The target was a DUF2922 domain-containing protein from Sporolactobacillus, possibly a single domain of it.

Target sequence: MKRLNLVFLNQQGKSVTLTLNDPVEPADPAAIKAAMAEIVTQNVFISTGGELTQAKSARISENITTPISIA

Starting antibody Fv, with each chain numbered sequentially: VH: QVQLVESGGGLVKPGGSLRLSCAASGFKLSVLEMNWVRQAPGKGLEWVGRIYFFSSPDTTDHAAPVKGRFAISRDDSENTLYLQMNSLKTEDTAVYYCTTTWDIKTDDYVKLKEVWGQGTMVTVSS VL: DIQMTQSPSSLSASVGDRVTITCRAGQSIDDDLNWYQQKPGKAPKLLIYAASTLQSGVPSRFSGSGSGTDFTLTISSLQREDFATYYCQQYDSRLSFGGGTKVEIK

Predicted starting complex, target first:
């Protein structure tokens, strides 16, 4: 399972993260940067430290679980 | 104030086509993943499809029953989401909703206001 | 698509009762689960996201628990305004809904 993590700073300078499941691949860095800038501009999210003020980073993460049988 | 308003529903015969609109106000559609969800009379909720906000060109995804027949698009200048429905079947009869996002997970410090439209009724009948 | 099996399909209860609704995912979805309430003629309303996090403005008698494949919505003391249909919905891979639970007040 892959997740796209968008990290922003809020008005208090704290990092806050938005996460999307099943991201479109391959990643388009320019499109992601533009979308994050628009998210800041539109101010549709609220955090305990205020509005989101700037894009900080983005990454795709994948969680891989390998079961170990103990039967 | 965030609001979504669906329109374009109506009566159509099997094999016909219909285009639904979802007009957004209070935010730009391009900053969120947008979804279409339907509910047949007396039945449960069913996901229809989505349009991604990170795509270039716009990338969409659809549920198996409608894949190849329905298409999702948006018009950024009109801030409107569309659902083009082709080759309609009686089982497509439902109220169709657009909704902002339930596919974006936020951490404990961030919240997104979830918004649903009121729905628009599509009836596919001979 | 990840199949969501919700039970019961309906139940009857009195005001003040504890109500429990369950949802099982066909594969692990971690905590990527929402619970919705829907009243007749209305759009669904989000109650709980991330399996256990209560949405702002939702009464504290609602709670959610579980992770992986088995999830529970609990209404600790049923009120008259809680007469509705409830849906679970996963967002781990695409979206899918449980079949719904109609809660009827005796």

The structures and binding effects described here were predicted by a model, and experiments might show something different.

The first design made the swap heavy S55→D in CDR-H2, where the serine only grazed target V24. It was predicted to bind more weakly, and the starting antibody remained the working design. The complex could not be modelled reliably, though a charge beside a hydrophobic residue may have been costly.

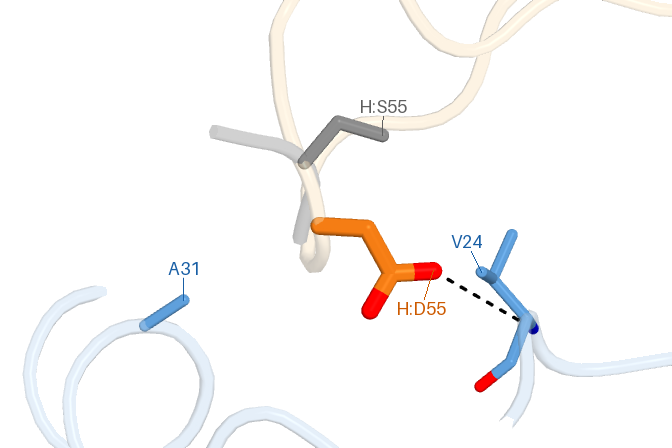
Heavy S55→D near target V24 and A31, with the old side chain in gray, the new one in orange and target residues in blue. In every panel, a dashed line is a polar contact in that particular model; the discussion ignores those that don't recur across predictions.

Light Y91→H altered a CDR-L3 residue whose backbone hydrogen-bonded to target N21. Predicted binding was essentially unchanged, and the swap was not kept. Histidine made the same bond, probably because a backbone contact asks little of the side chain.

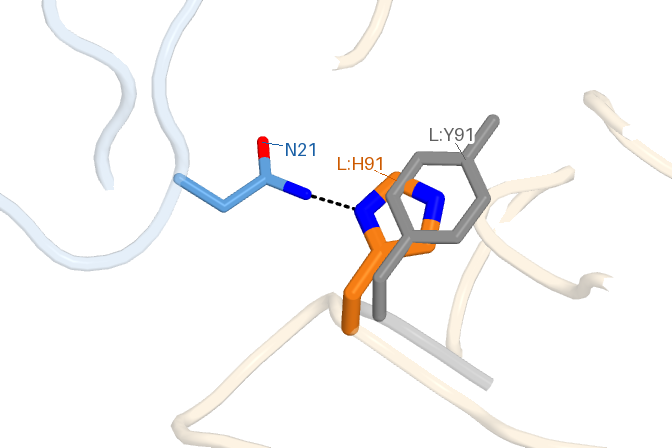
Light Y91→H beside target N21.

In CDR-H3, heavy T106→S removed a methyl group from a residue resting against target L18. The swap was computed to be neutral and was set aside. Serine had no lasting contact, and the loop also lost heavy Y109's backbone bond to target T48 and heavy V110's contact with target V16. These contacts apparently contributed little.

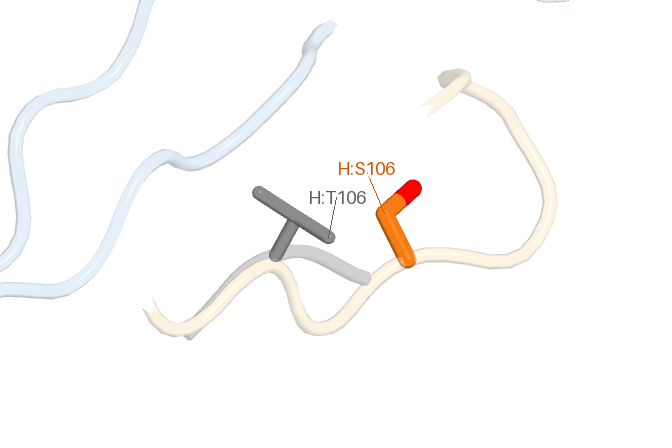
Heavy T106→S, with the old binder laid onto the new pose and no target residue close enough to draw.

Heavy F54→I replaced a CDR-H2 ring lodged among target L4 and L20, on strands, and I32 and A35, on a helix. This design was expected to be a weaker binder and was dropped. No dependable pose emerged, but isoleucine, which branches close to the backbone, may have fitted this hydrophobic pocket poorly.

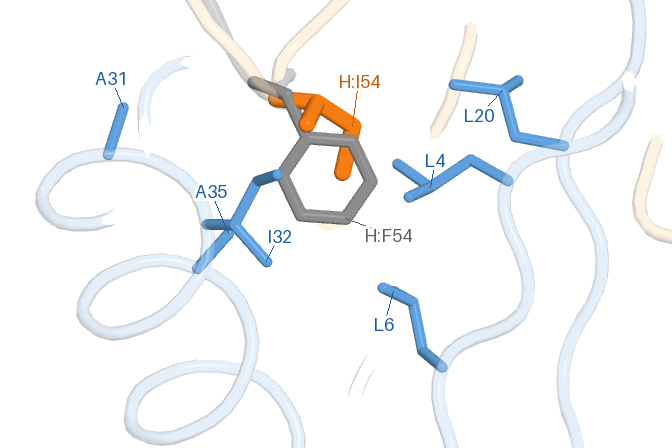
Heavy F54→I among target L4, L6, L20, A31, I32 and A35.

Heavy F54→L put leucine in place of the same pocket-filling ring. Expected binding stayed about level, so phenylalanine was retained. Of the pocket residues, leucine touched only I32, while heavy Y109 gained contact with target T48. Since leucine and isoleucine are similarly hydrophobic, their shapes probably mattered.

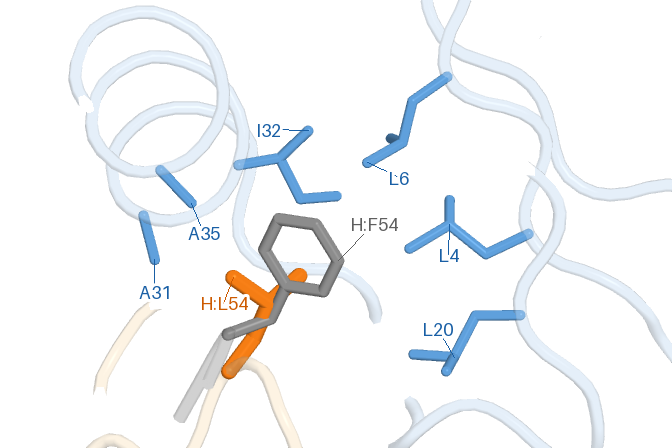
Heavy F54→L among target L4, L6, L20, A31, I32 and A35.

Heavy V110→Q introduced a polar amide in CDR-H3, where valine lay against target V16, L18 and F45. The result was predicted to bind more tightly and became the working design. Glutamine itself made no persistent contact. Heavy K105 gained a backbone bond to target T17, heavy T106 reached target V16, and heavy Y52 met target P23. Meanwhile, heavy Y109 and K111 lost backbone bonds to target T48 and I46, and heavy L112 left target F45. The loop seemed to have resettled, but these exchanges did not clearly explain the gain.

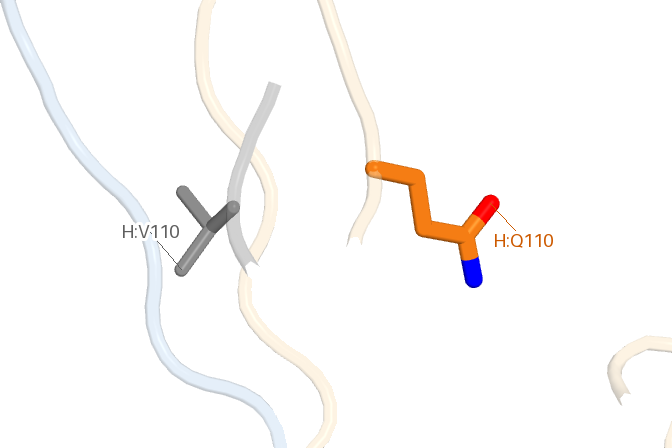
Heavy V110→Q, with the old binder laid onto the new pose and no target residue near enough to show.

Heavy S56→P changed a CDR-H2 serine that just brushed target D28. It was computed to be unfavorable and was discarded. The model could not place the binder with confidence. Proline restricts the backbone and lacks an amide hydrogen, so it may have distorted the loop carrying heavy F53 and F54.

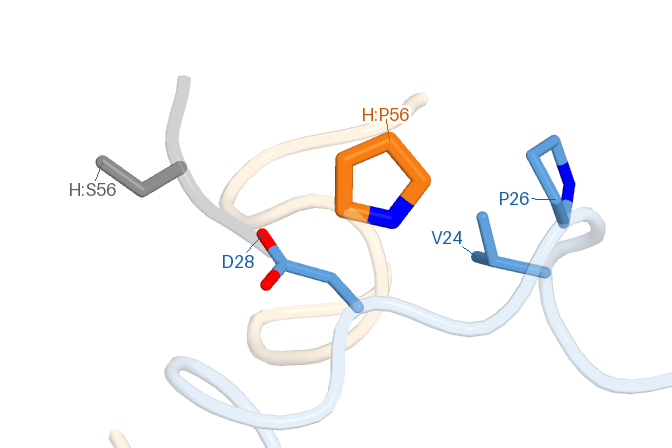
Heavy S56→P near target V24, P26 and D28, with the variant laid onto the earlier design's pose.

In CDR-H1, heavy S30→T enlarged a residue in marginal contact with target E38. This made no appreciable difference to predicted binding and was not adopted. Threonine's contact was equally faint, suggesting that the extra methyl found little to cover.

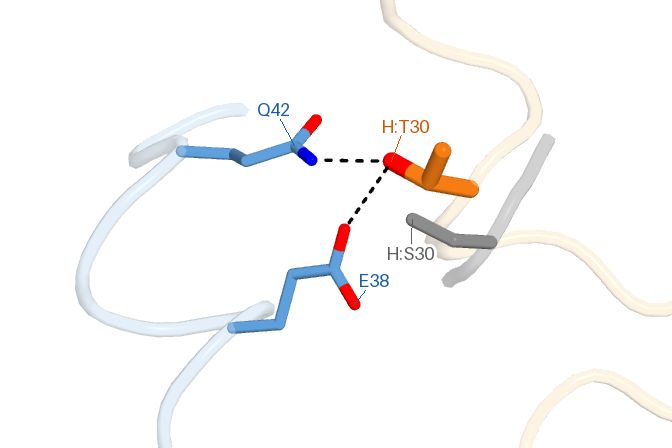
Heavy S30→T near target E38 and Q42.

Heavy F54→Y added a hydroxyl to the ring seated among target L4, L20, I32 and A35. The design was expected to be a much stronger binder and took over as the working design. Tyrosine gave up A35 but held the rest, reached target P23 and V24, and hydrogen-bonded to the V24 backbone. Heavy S55 also settled against V24. In CDR-H3, heavy D108 engaged target S47 and T48, while heavy K105 and T106 lost their contacts with target T17 and V16. The likely advantage was a ring that filled the hydrophobic pocket while offering a polar group to the backbone at its rim.

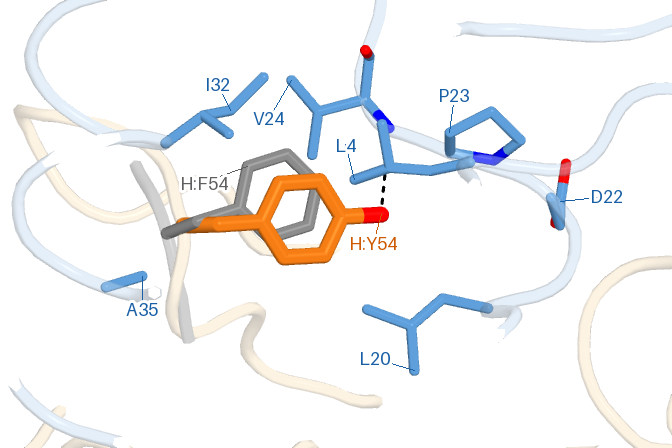
Heavy F54→Y among target L4, L20, D22, P23, V24, I32 and A35.

The next design paired heavy D103→I with heavy I104→L in CDR-H3. The aspartate had no regular target contact, and the isoleucine by now lay against target L18 and F45. Together the swaps were computed to be favorable, and both entered the working design. Heavy I103 formed a backbone bond with target T19, and heavy L104 covered target V16 as well as L18 and F45. Heavy K105 regained its bond to target T17 and no longer sat near the like charge of target R3. Heavy T106 returned to target V16, although heavy W102 and D108 lost contact with target L20 and S47, respectively. Better pairing along the target strand and broader hydrophobic cover could explain the gain, but neither swap was tested alone.

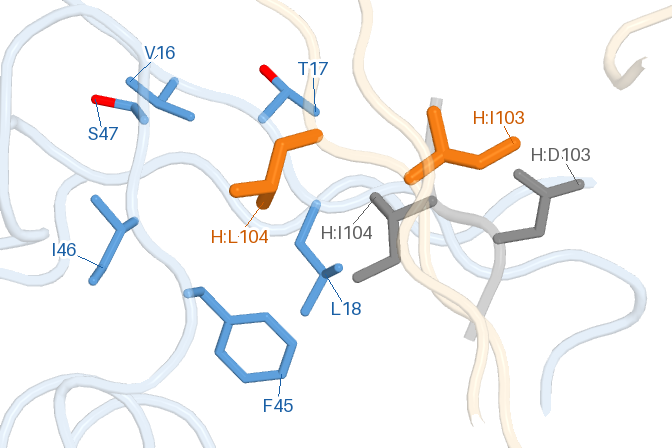
Heavy D103→I and I104→L near target V16, T17, L18 and F45, with the old binder laid onto the new pose.

Heavy Y52→L and heavy L104→G were then made together. The tyrosine had hydrogen-bonded to the backbone of target D22 and leaned on P23 and V24, while the leucine had covered target V16, L18 and F45. The pair was predicted to bind far more weakly and was rejected. Heavy L52 retained only V24, and heavy G104 merely skimmed target L18 and T19. Heavy I103 lost its backbone bond, and heavy K105 again approached target R3. New polar contacts from heavy R50 and light D30 evidently did not compensate. Lost packing was a plausible cause, though it could not be apportioned between the swaps.

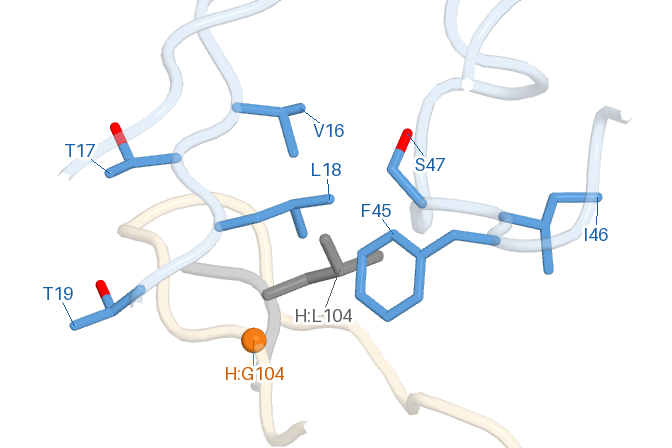
Heavy L104→G near target V16, T17, L18, T19 and F45.

Light D92→A removed a charge from a CDR-L3 residue touching target M1. Computed binding held roughly steady, and the working design stood. Alanine still touched M1, light D30 gained a salt bridge with target R3, and heavy I103 lost its bond to target T19. The carboxylate at light 92 appeared dispensable.

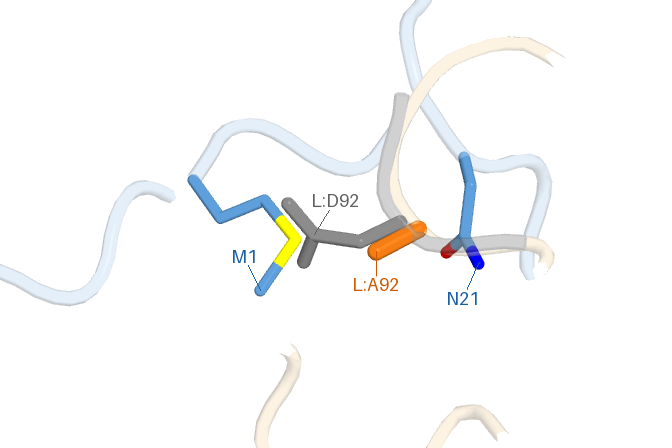
Light D92→A near target M1 and N21.

Another design combined heavy Y54→I with heavy T106→D. The tyrosine had filled the pocket and bonded to the backbone of target V24, and the threonine had rested on target V16. It was expected to be a far weaker binder, and neither swap was kept. Isoleucine touched target L4, I32 and A35 but lost L20, P23, V24 and the hydrogen bond, while aspartate only grazed target T17. The poorer pocket fit was a likely cause, although both positions had changed.

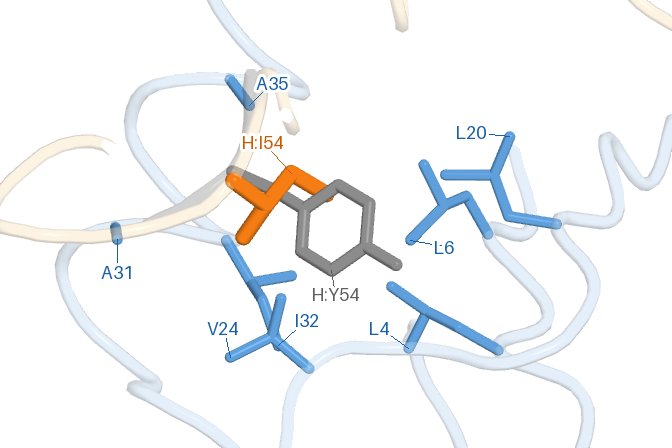
Heavy Y54→I among target L4, L6, L20, V24, A31, I32 and A35.

Heavy T106→D was then tried alone, again replacing the threonine against target V16. Predicted binding scarcely moved, so threonine stayed. Aspartate met target S47 and T48 and hydrogen-bonded to T48, while heavy L104 lost target F45, perhaps an even trade. This pointed to heavy Y54→I as the main liability in the preceding pair.

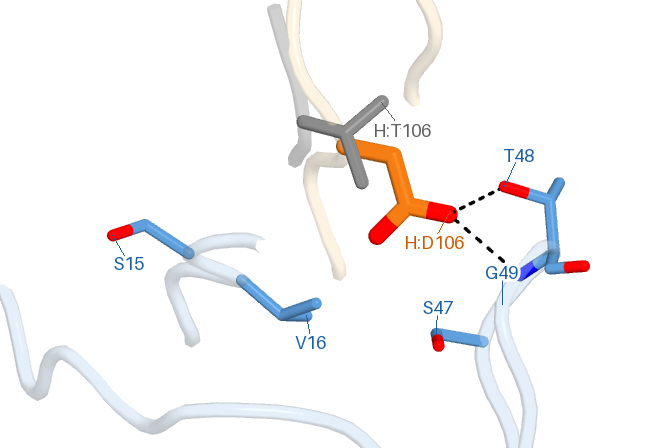
Heavy T106→D near target S15, V16, S47, T48 and G49.

Heavy K28→R and heavy V31→L enlarged CDR-H1 residues facing the target helix, where lysine touched Q42 and valine touched E38 and I39. The combination was computed to be unfavorable and was not carried forward. Arginine kept Q42 and leucine added it to valine's contacts, but heavy F53 lost target I39. Extra bulk may have nudged that ring away, though neither swap was isolated.

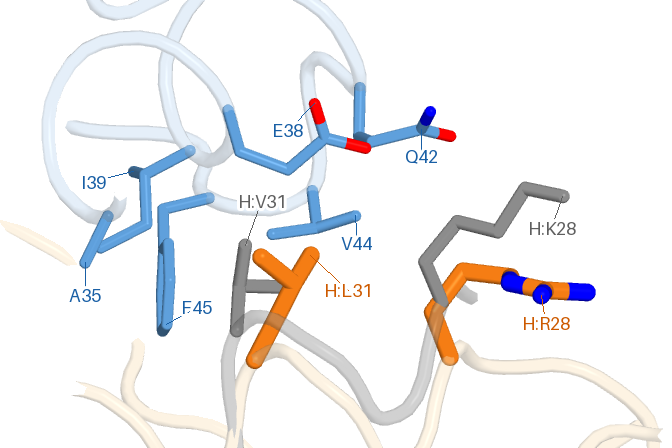
Heavy K28→R and V31→L near target A35, E38, I39 and Q42.

Light Y91→T replaced a ring that now lay against target N21, alongside the backbone bond to that residue. The design was expected to bind about as well, and tyrosine remained. Threonine preserved the bond without the packing. Heavy W102 gained target L20 and light D30 bridged to target R3, while light R94 lost its bond to target D22. As with histidine, the backbone seemed to supply what mattered.

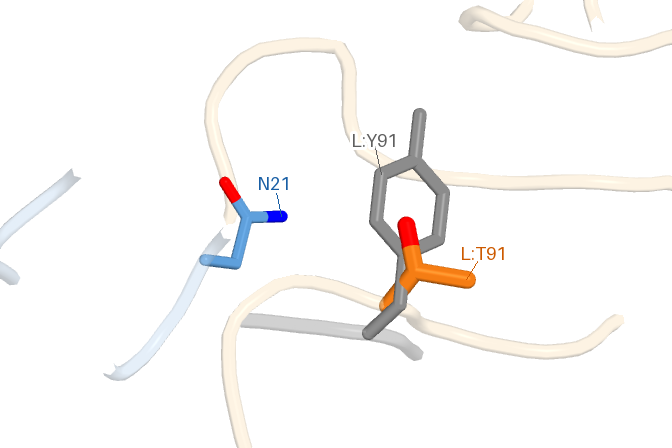
Light Y91→T beside target N21.

The best design overall carried heavy F54→Y, D103→I, I104→L and V110→Q. It had a confidently modelled interface and was predicted to bind far more tightly than the starting antibody.

Final sequence: VH: QVQLVESGGGLVKPGGSLRLSCAASGFKLSVLEMNWVRQAPGKGLEWVGRIYFYSSPDTTDHAAPVKGRFAISRDDSENTLYLQMNSLKTEDTAVYYCTTTWILKTDDYQKLKEVWGQGTMVTVSS VL: DIQMTQSPSSLSASVGDRVTITCRAGQSIDDDLNWYQQKPGKAPKLLIYAASTLQSGVPSRFSGSGSGTDFTLTISSLQREDFATYYCQQYDSRLSFGGGTKVEIK

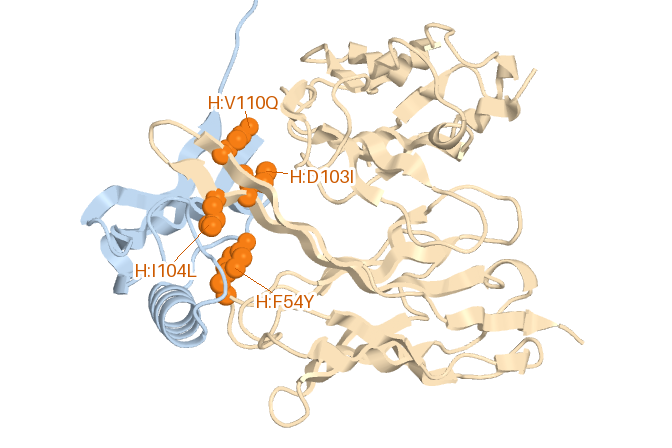
The whole final complex, with the target in pale blue, the binder in pale orange and side chains that differ from the start as orange spheres.

For this target, the predictions most clearly favored tyrosine at heavy 54, filling the pocket around target L4, L20 and I32 and bonding to the V24 backbone. Beside it, the best design kept aromatic rings at heavy 52, against target P23 and V24, and heavy 53, against target L20, A35 and I39. In CDR-H3, the predictions favored isoleucine and leucine together at heavy 103 and 104, with backbone pairing to target T17 and T19 and heavy W102 and L104 covering the hydrophobic patch around target L18 and F45. They also preferred glutamine to valine at heavy 110.

Heavy R50 and light D32 supplied salt bridges to target D22 and R3, though neither was varied. Heavy 30 and 106 and light 91 and 92 tolerated the swaps tried. The predictions argued against isoleucine at heavy 54, aspartate at heavy 55 and proline at heavy 56, and against either shrinking heavy 52 and 104 together or enlarging heavy 28 and 31 together.